# Nanobody design review: an acidic helical face of a stress-response A/B barrel protein

The site on this target, a stress-response A/B barrel domain-containing protein, mixes two kinds of chemistry. Its mostly helical surface carries glutamates among alanine, leucine and phenylalanine side chains. Covering nonpolar groups is generally favorable, but stripping water from a carboxylate is costly, and a binder here faces both at once.

Target sequence: MTIIHVVLFEFKADTSAEKVTEACEGMLALRNECHHPTSSKPYIKTSSGGVDNSPEGLQGGLTHGFVVEFESAEDRDYYVKKDPAHQKFIKFVGPLVEQVKVVDYEPGKF

Starting nanobody (VHH) sequence: QVQLVESGGALVQPGGSLRLSCAASGFTSFFGNMRWYRQAPGKEREWVAGIRLSLDDTSYEDSVEGRFTISRDDARNTVYLQMNSLKPEDTAVYYCTKPGLSPGFSGLIEYWGQGTQVTVSS

Predicted starting complex, target first:
Amino acid sequence: MTIIHVVLFEFKADTSAEKVTEACEGMLALRNECHHPTSSKPYIKTSSGGVDNSPEGLQGGLTHGFVVEFESAEDRDYYVKKDPAHQKFIKFVGPLVEQVKVVDYEPGKF
Amino acid sequence: QVQLVESGGALVQPGGSLRLSCAASGFTSFFGNMRWYRQAPGKEREWVAGIRLSLDDTSYEDSVEGRFTISRDDARNTVYLQMNSLKPEDTAVYYCTKPGLSPGFSGLIEYWGQGTQVTVSS
């Protein structure tokens, strides 16, 4: 069953534009770099993201959003718990962000 | 300006060696997979080798494994393909690719170099 993984970042105010761009490229590159350990095939179905431009003022300080689609909860679980590319990215981005919010859902389940 | 430039292609005898270079410039990061592809006359382009830049690990197409080695020089933003025990079947134009942010989008696209010709014949 499809899992939608939503990640919202607030980059620290003093994070340079170059570092923000590097982090965004790194987040999107996980689709290229995250492979199943046995098949060596990519398992992220889709990925997108960008800078917030909502006019409603409800961002709570968050600056960027990303959406990652997995074909299964098993793939999402491997991504969050085991995948070495993901683990290295988390270590890179951690010092750059003030806060992170994550929400996962199955489409159509309320 | 984002650019990939391949170099090092040449004419070599069977059993010979070559080292290809792929110099990347204008990229804001060194994330993603850099890959080598090749295209022989009259054939479809095929993947040859790749390196995951974040993990510094490599993978190879079966027919080149053990003969080709991909490596990197982060200080020069360059990836290399060392090709040993070359065969006539390795004759092709070799391309390198790297993902980078698309202009005006939040997505990644694959950027391609112009290619470098490798010819293996006696």

All the structures and binding effects described here are computed, not measured. Numbering runs sequentially along each chain and follows no antibody scheme. Each design makes replacements in the reference, the best binder up to that point, which at first is the starting nanobody.

## R52N

Binder R52, in CDR2, becomes asparagine. The starting nanobody has no reliable placement on the target, so the arginine has no assignable contacts. The R52N variant's predicted affinity sinks below that of the reference.

The variant has no dependable pose either. Losing a long, positive side chain could be costly against an acidic surface, though that inference rests on chemistry alone.

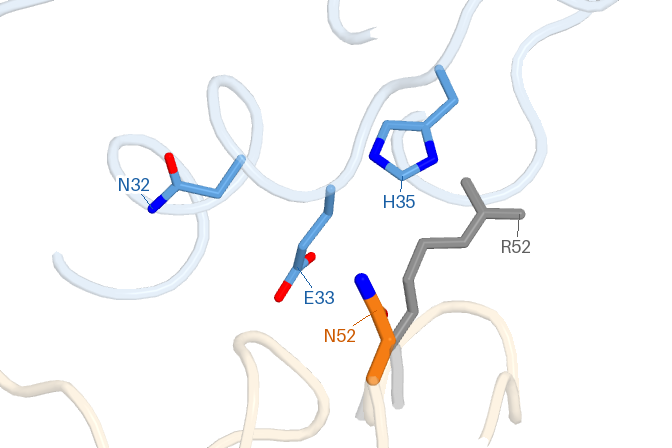
R52N beside target N32, E33 and H35, with the old side chain in gray, the new one in orange and target residues in blue. Dashes in these pictures mark polar contacts in a single prediction; the text goes by what most predictions agree on, which may be fewer bonds.

## F31Q+G107E

Binder F31 in CDR1 becomes glutamine and G107 in CDR3 becomes glutamate, with neither original residue reliably placed. By the model's reckoning, this variant is a weaker binder than the reference.

Its pose remains uncertain. Removing an aromatic ring or adding negative charge against an acidic target could each do harm, and this design cannot separate the two.

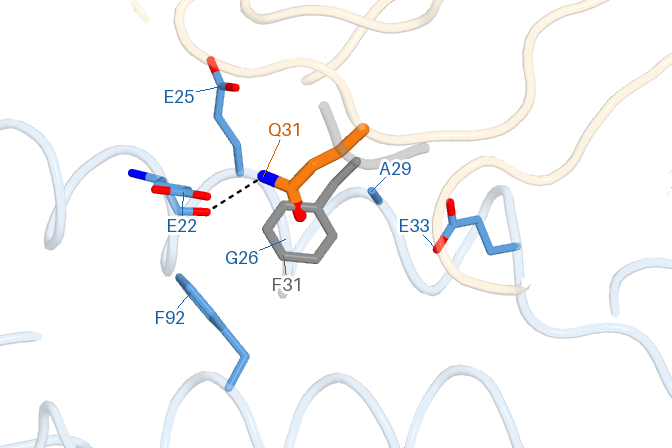
F31Q with target E22, E25, G26, A29, E33 and F92.

## S29K+S106I

Two binder serines without established partners change, S29 in CDR1 to lysine and S106 in CDR3 to isoleucine. With S29K+S106I, the binder is predicted to hold the target about as firmly as before.

The added charge and nonpolar bulk bring no settled binding mode. The replacements may be neutral here or may offset each other, and neither is kept.

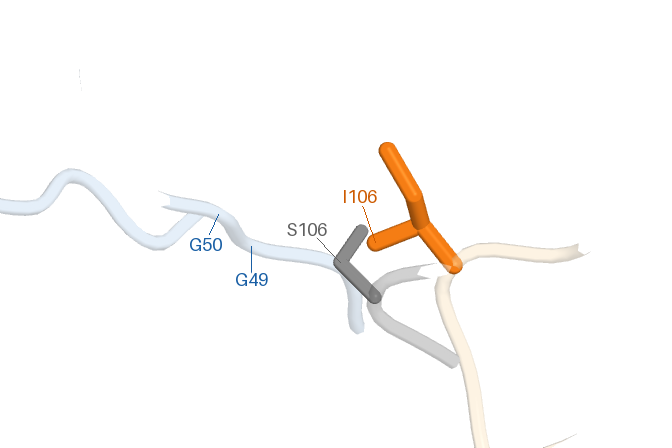
S106I near target G49 and G50.

## F31H+L55V

Histidine replaces binder F31 in CDR1 and valine replaces L55 in CDR2, both at positions whose contacts are undefined. Against the reference, F31H+L55V loses on predicted binding.

No trustworthy pose emerges to explain the loss. Both replacements reduce hydrophobic surface, which may matter, but neither can be singled out.

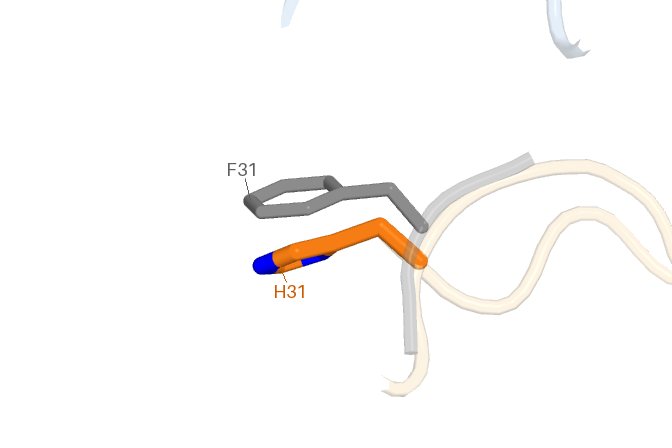
F31H, with the old binder laid onto the new pose and no target residue close enough to draw.

## G32Q

Binder G32, a CDR1 glycine with no assignable contacts, becomes glutamine. If the binder takes on G32Q, its engagement with the target is expected to be impaired.

Placement is again unresolved. Glycine allows tight spacing and unusual backbone angles, so a full side chain may disturb the loop. The starting nanobody remains the reference.

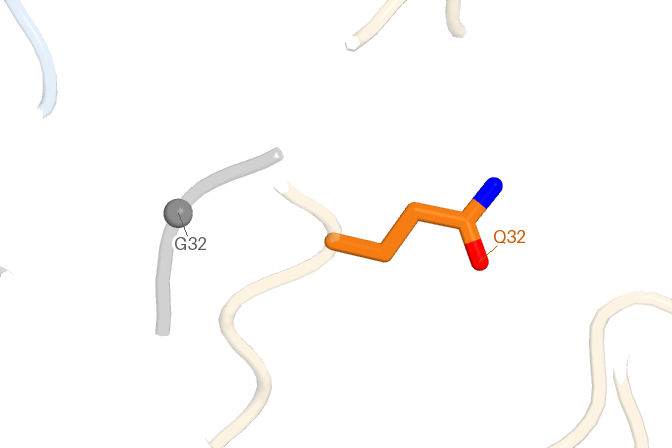
G32Q, with the old binder overlaid on the new pose and no target residue within drawing range.

## F30S

Binder F30 in CDR1, which has no defined partner, gives up its ring for the small hydroxyl side chain of serine. The F30S variant's computed affinity rises above that of the reference.

The nanobody can now be placed on the target, yet S30 makes no consistent contact with it. The gain may therefore come from removing a bulky group that hinders the loop's approach. F30S is carried forward.

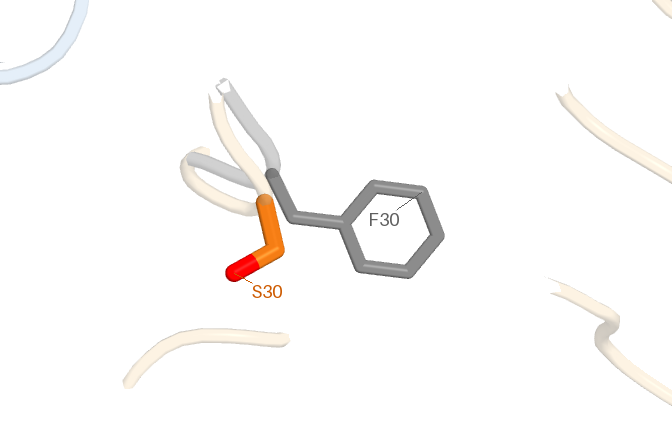
F30S, with no target residue near enough to be shown.

## P99H

Binder P99 in CDR3, which only grazes target E25 and N32, becomes histidine. The model rates the P99H variant a much weaker binder than the reference.

The complex loses its defined pose. Such light contacts hardly explain so large a drop, which suggests that proline's constrained backbone helps to shape CDR3.

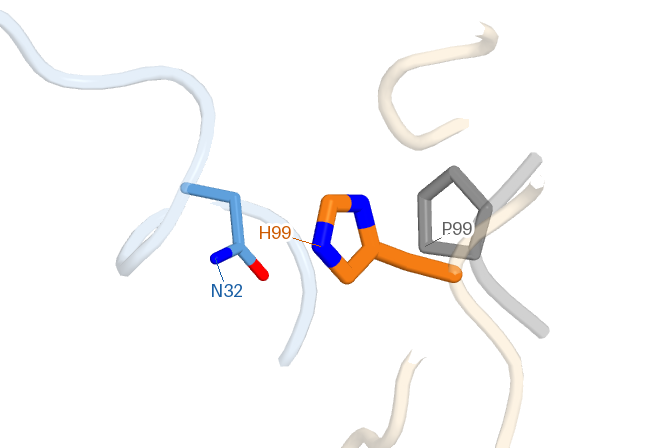
P99H next to target N32.

## N33T

Threonine replaces binder N33 in CDR1. The asparagine lies against target N32 and hydrogen-bonds with it, using backbone and side-chain groups on both sides. With N33T, the binder is predicted to hold the target far more firmly.

The backbone of T33 bonds to target E33 instead. Binder S54 loses its backbone bond to that glutamate, while binder F27 comes to rest against target E18, T21 and E22. The short, branched threonine probably lets CDR1 settle differently along the helix, so the benefit may lie largely away from the replaced residue. N33T joins F30S in the reference.

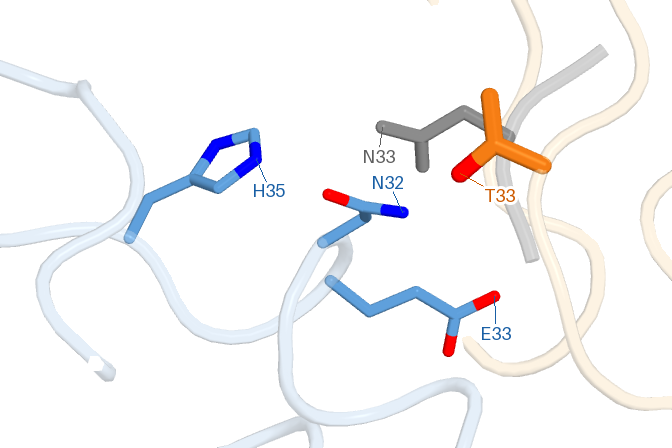
N33T with target N32, E33 and H35.

## S30R+S102G

Binder S30, now hydrogen-bonded to target E22 through both backbone and side chain, becomes arginine. Binder S102 in CDR3, with no lasting target contact, becomes glycine. Against the reference, the pair is predicted to lose on binding.

R30 keeps the backbone bond, forms a salt bridge with target E22 and reaches target F92, but it also comes close to the positive charge of target K19. G102 stays out of steady contact. Elsewhere, binder R52 loses its packing against target H35, as does binder L108 against target E25. Repulsion and lost packing may outweigh the salt bridge, although a more flexible CDR3 could also contribute.

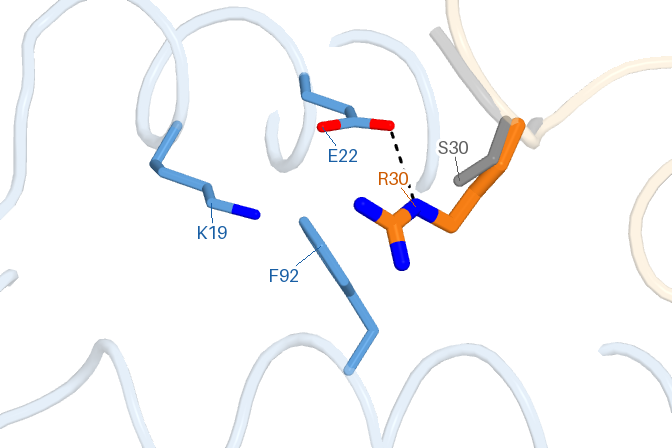
S30R among target K19, E22 and F92.

## T33H

Binder T33, whose backbone bonds to target E33, becomes histidine. If the binder takes on T33H, its engagement is expected to be severely impaired.

H33 presses against target N32 and E33 without that bond. Binder F27 leaves target E25, binder S29 trades its hydrogen bond to E25 for simple packing, and binder S30 loses its backbone bond to target E22. The larger ring appears to push CDR1 out of register, consistent with compact threonine also outranking asparagine.

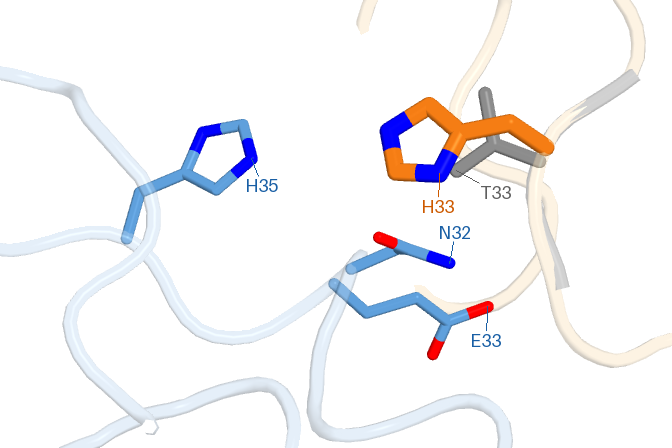
T33H alongside target N32, E33 and H35.

## R52Y

Tyrosine replaces binder R52, which in this reference hydrogen-bonds to the backbone of target E33 and lies along target E33 and H35. The R52Y variant's predicted affinity falls far below that of the reference.

No dependable pose remains. Tyrosine can donate a hydrogen bond, but its rigid, neutral ring probably cannot stand in for arginine's flexible chain and positive tip.

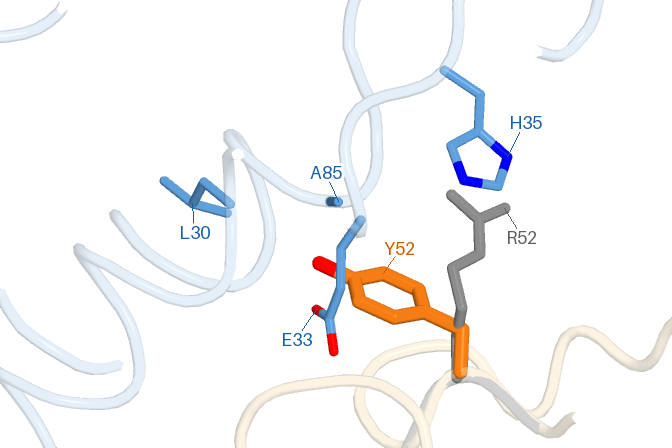
R52Y, with the variant laid onto the earlier design's pose near target L30, E33, H35 and A85.

## S29K

Binder S29, which sits against target E22 and hydrogen-bonds to target E25, becomes lysine, this time alone. By the model's reckoning, the variant is a weaker binder than the reference.

K29 only brushes target E22. Binder T28 takes over the serine's contacts, while binder F27 loses its packing on target E18, T21 and E22, as though the loop has slipped. A short hydroxyl seems to suit this spot better than a long cation. The earlier tie for S29K+S106I may reflect a binder with no settled contacts to lose.

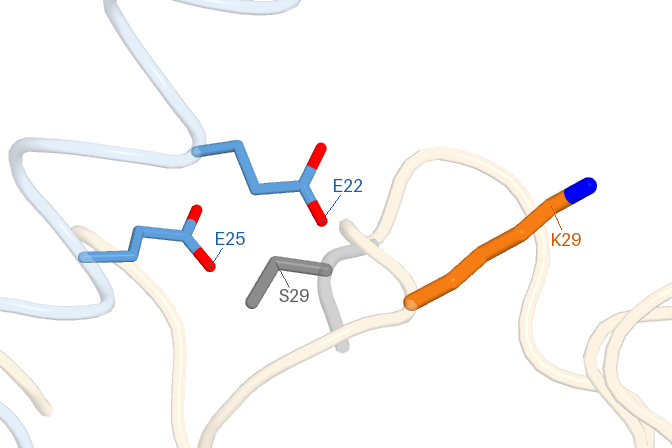
S29K beside target E22 and E25.

## P99A+G107S

In CDR3, binder P99 becomes alanine and G107 becomes serine. The proline makes only glancing contact with target E25, and the glycine with target L28. With both replacements, the modelled binder holds the target far less firmly.

A99 has no persistent contact, S107 still just skims target L28, and binder F27 comes away from target E18, T21 and E22. A change in CDR3 shape may be passed on to CDR1. That would agree with P99H, but the serine could share the responsibility.

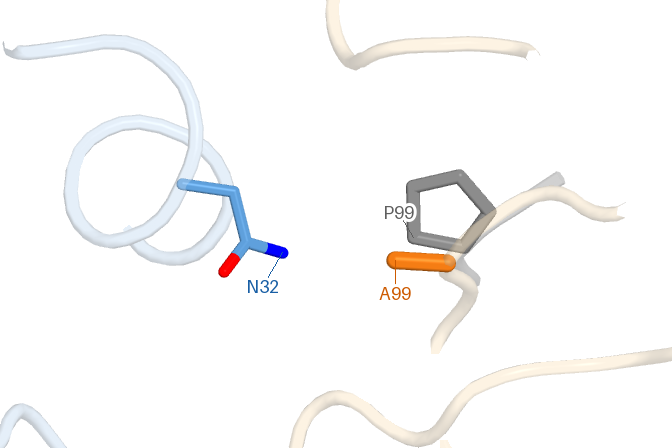
P99A near target N32.

## R52T

Binder R52, with its bond to the target E33 backbone and its packing against E33 and H35, is shortened to threonine. Against the reference, R52T loses heavily on predicted binding.

The variant cannot be placed reliably. Asparagine, tyrosine and threonine all fall short here despite their different sizes, which suggests that the position depends on arginine's combination of reach and charge.

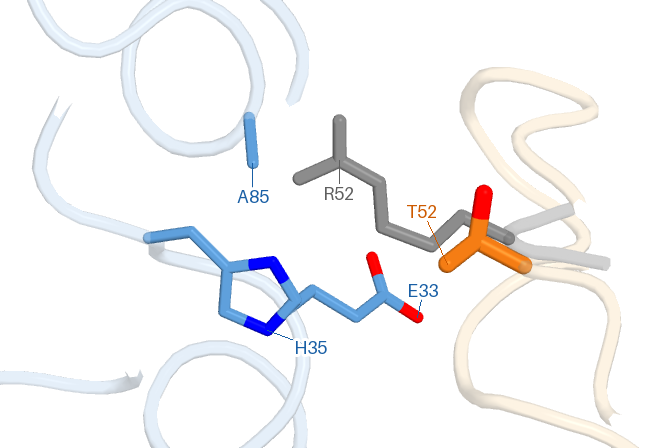
R52T with target E33, H35 and A85.

## F31Y

Binder F31, nestled among target E22, G26, F89 and F92, gains a hydroxyl as tyrosine. If the binder takes on F31Y, its engagement is predicted to suffer greatly.

The pose becomes uncertain. Target G26 has no side chain and plausibly leaves a snug hollow beside the target phenylalanines, where a hydroxyl would be crowded or lack a partner. The losses with glutamine and histidine fit a preference for a nonpolar ring, though each comes with a second replacement.

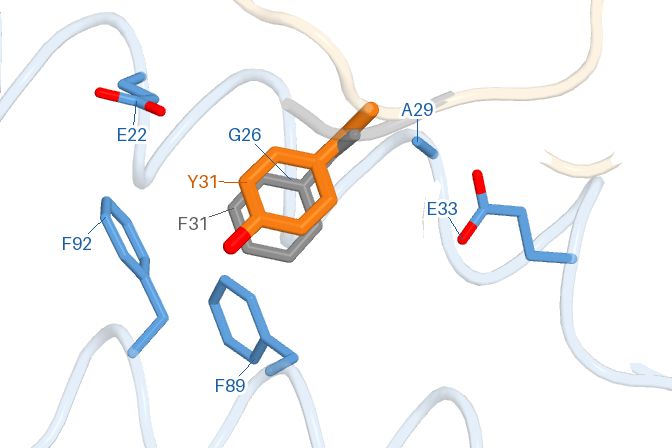
F31Y among target E22, G26, A29, E33, F89 and F92.

## S30K

Lysine replaces binder S30, whose backbone and hydroxyl both bond to target E22. The S30K variant's computed affinity drops below that of the reference.

K30 scarcely meets target E22, and binder F27 loses its packing against target E18 and E25. Binder T33 shifts its hydrogen bonding from target E33 to N32, while the backbone of binder L53 picks up E33. Serine outranks phenylalanine, lysine and the arginine-containing pair, so small size probably matters more here than complementary charge.

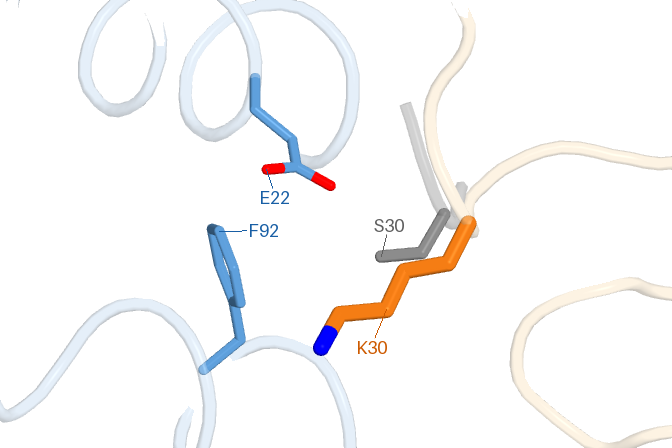
S30K beside target E22 and F92.

## G100S+F105T

In CDR3, binder G100, in marginal contact with target E25, becomes serine, and binder F105, with no stable target contact, becomes threonine. By the model's reckoning, this variant is a stronger binder than the reference.

S100 hydrogen-bonds to target E25, and binder K98 gains a salt bridge to the same carboxylate. T105 has no steady partner, and binder T33 loses its backbone bond to target E33. Better pairing of E25 is a plausible source of the gain, but neither replacement is tested alone. Both are carried forward.

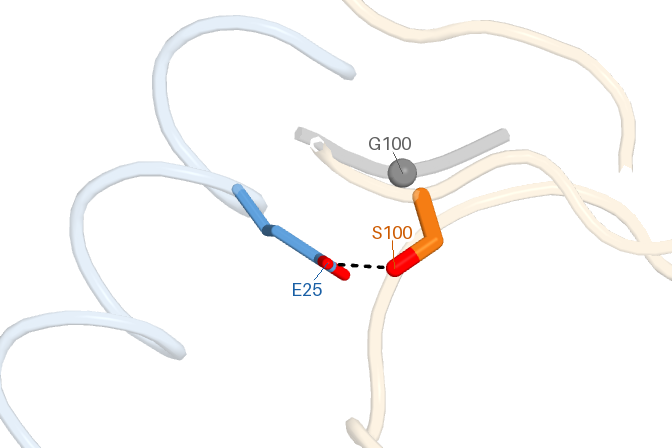
G100S next to target E25.

## L101Y

Binder L101 in CDR3, which rests on target E25 and bonds to it through the binder backbone, becomes tyrosine. With L101Y, the binder is expected to hold the target much less firmly.

Y101 keeps both interactions, so the contacts do not explain the loss. The larger, more polar ring may carry a cost in strain or desolvation.

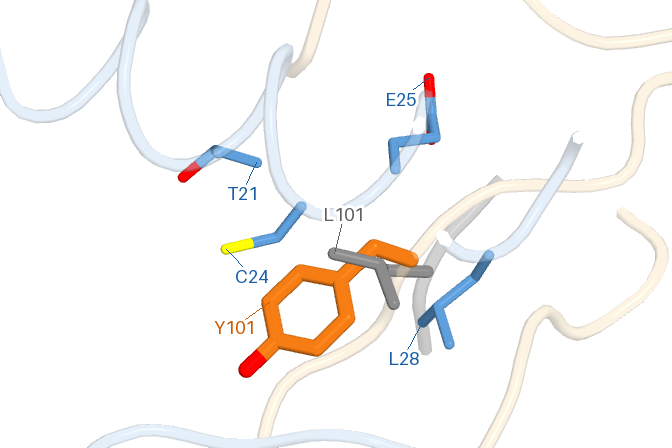
L101Y with target T21, C24, E25 and L28.

## S100D

Binder S100, hydrogen-bonded to target E25, becomes aspartate. Against the reference, S100D loses by a wide margin on modelled binding.

The binder no longer has a reliable pose. Aspartate would put a negative charge where a hydrogen-bond donor faces the target glutamate, making repulsion the likely cause. Serine stays.

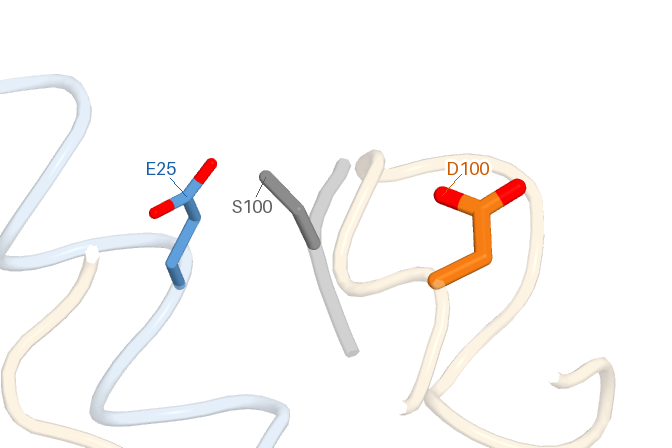
S100D beside target E25.

## F30S+N33T+G100S+F105T and what the site favors

The best design of the series carries F30S+N33T+G100S+F105T. It is predicted to bind far better than the starting nanobody, and its interface is modelled with confidence.

Final sequence: QVQLVESGGALVQPGGSLRLSCAASGFTSSFGTMRWYRQAPGKEREWVAGIRLSLDDTSYEDSVEGRFTISRDDARNTVYLQMNSLKPEDTAVYYCTKPSLSPGTSGLIEYWGQGTQVTVSS

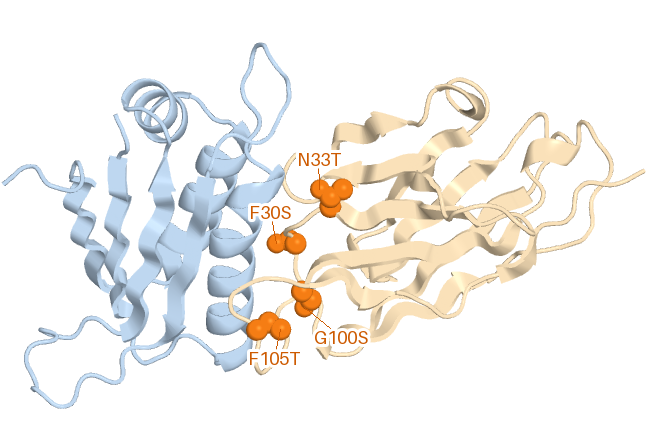
The whole final complex, with the target in pale blue, the binder in pale orange and the side chains that differ from the start as orange spheres.

The predictions favor meeting this target's glutamates with short hydroxyl side chains and backbone donors. Target E25 is the hub, accepting hydrogen bonds from binder S29, S100 and the L101 backbone, and pairing with binder K98. Binder S30 bonds to target E22. Target E33 is held by binder T33, now through its side chain, and by binder R52, where arginine outranks every alternative tried.

Around these bonds, the models favor closely fitted nonpolar groups: phenylalanine at binder position 31 against target E22, G26, F89 and F92, and leucine rather than tyrosine at binder position 101. Binder F27 covers target T21, E22 and E25, and several lower-ranked designs disturb its packing. Binder L55 meets target P84 and A85, and binder L108 lies on target E25, L28 and A29, although no design isolates the contribution of F27, L55 or L108. Binder P99 and, more tentatively, G32 seem worth keeping for loop shape.

The predictions argue against long cations at binder positions 29 and 30, added polarity at 31, a bulky ring at 33 and negative charge at 100. Acidic as the site is, they favor positive charge only where it fits, as at binder R52 and K98, and compact hydrogen-bonding residues where the loops run close to the helix.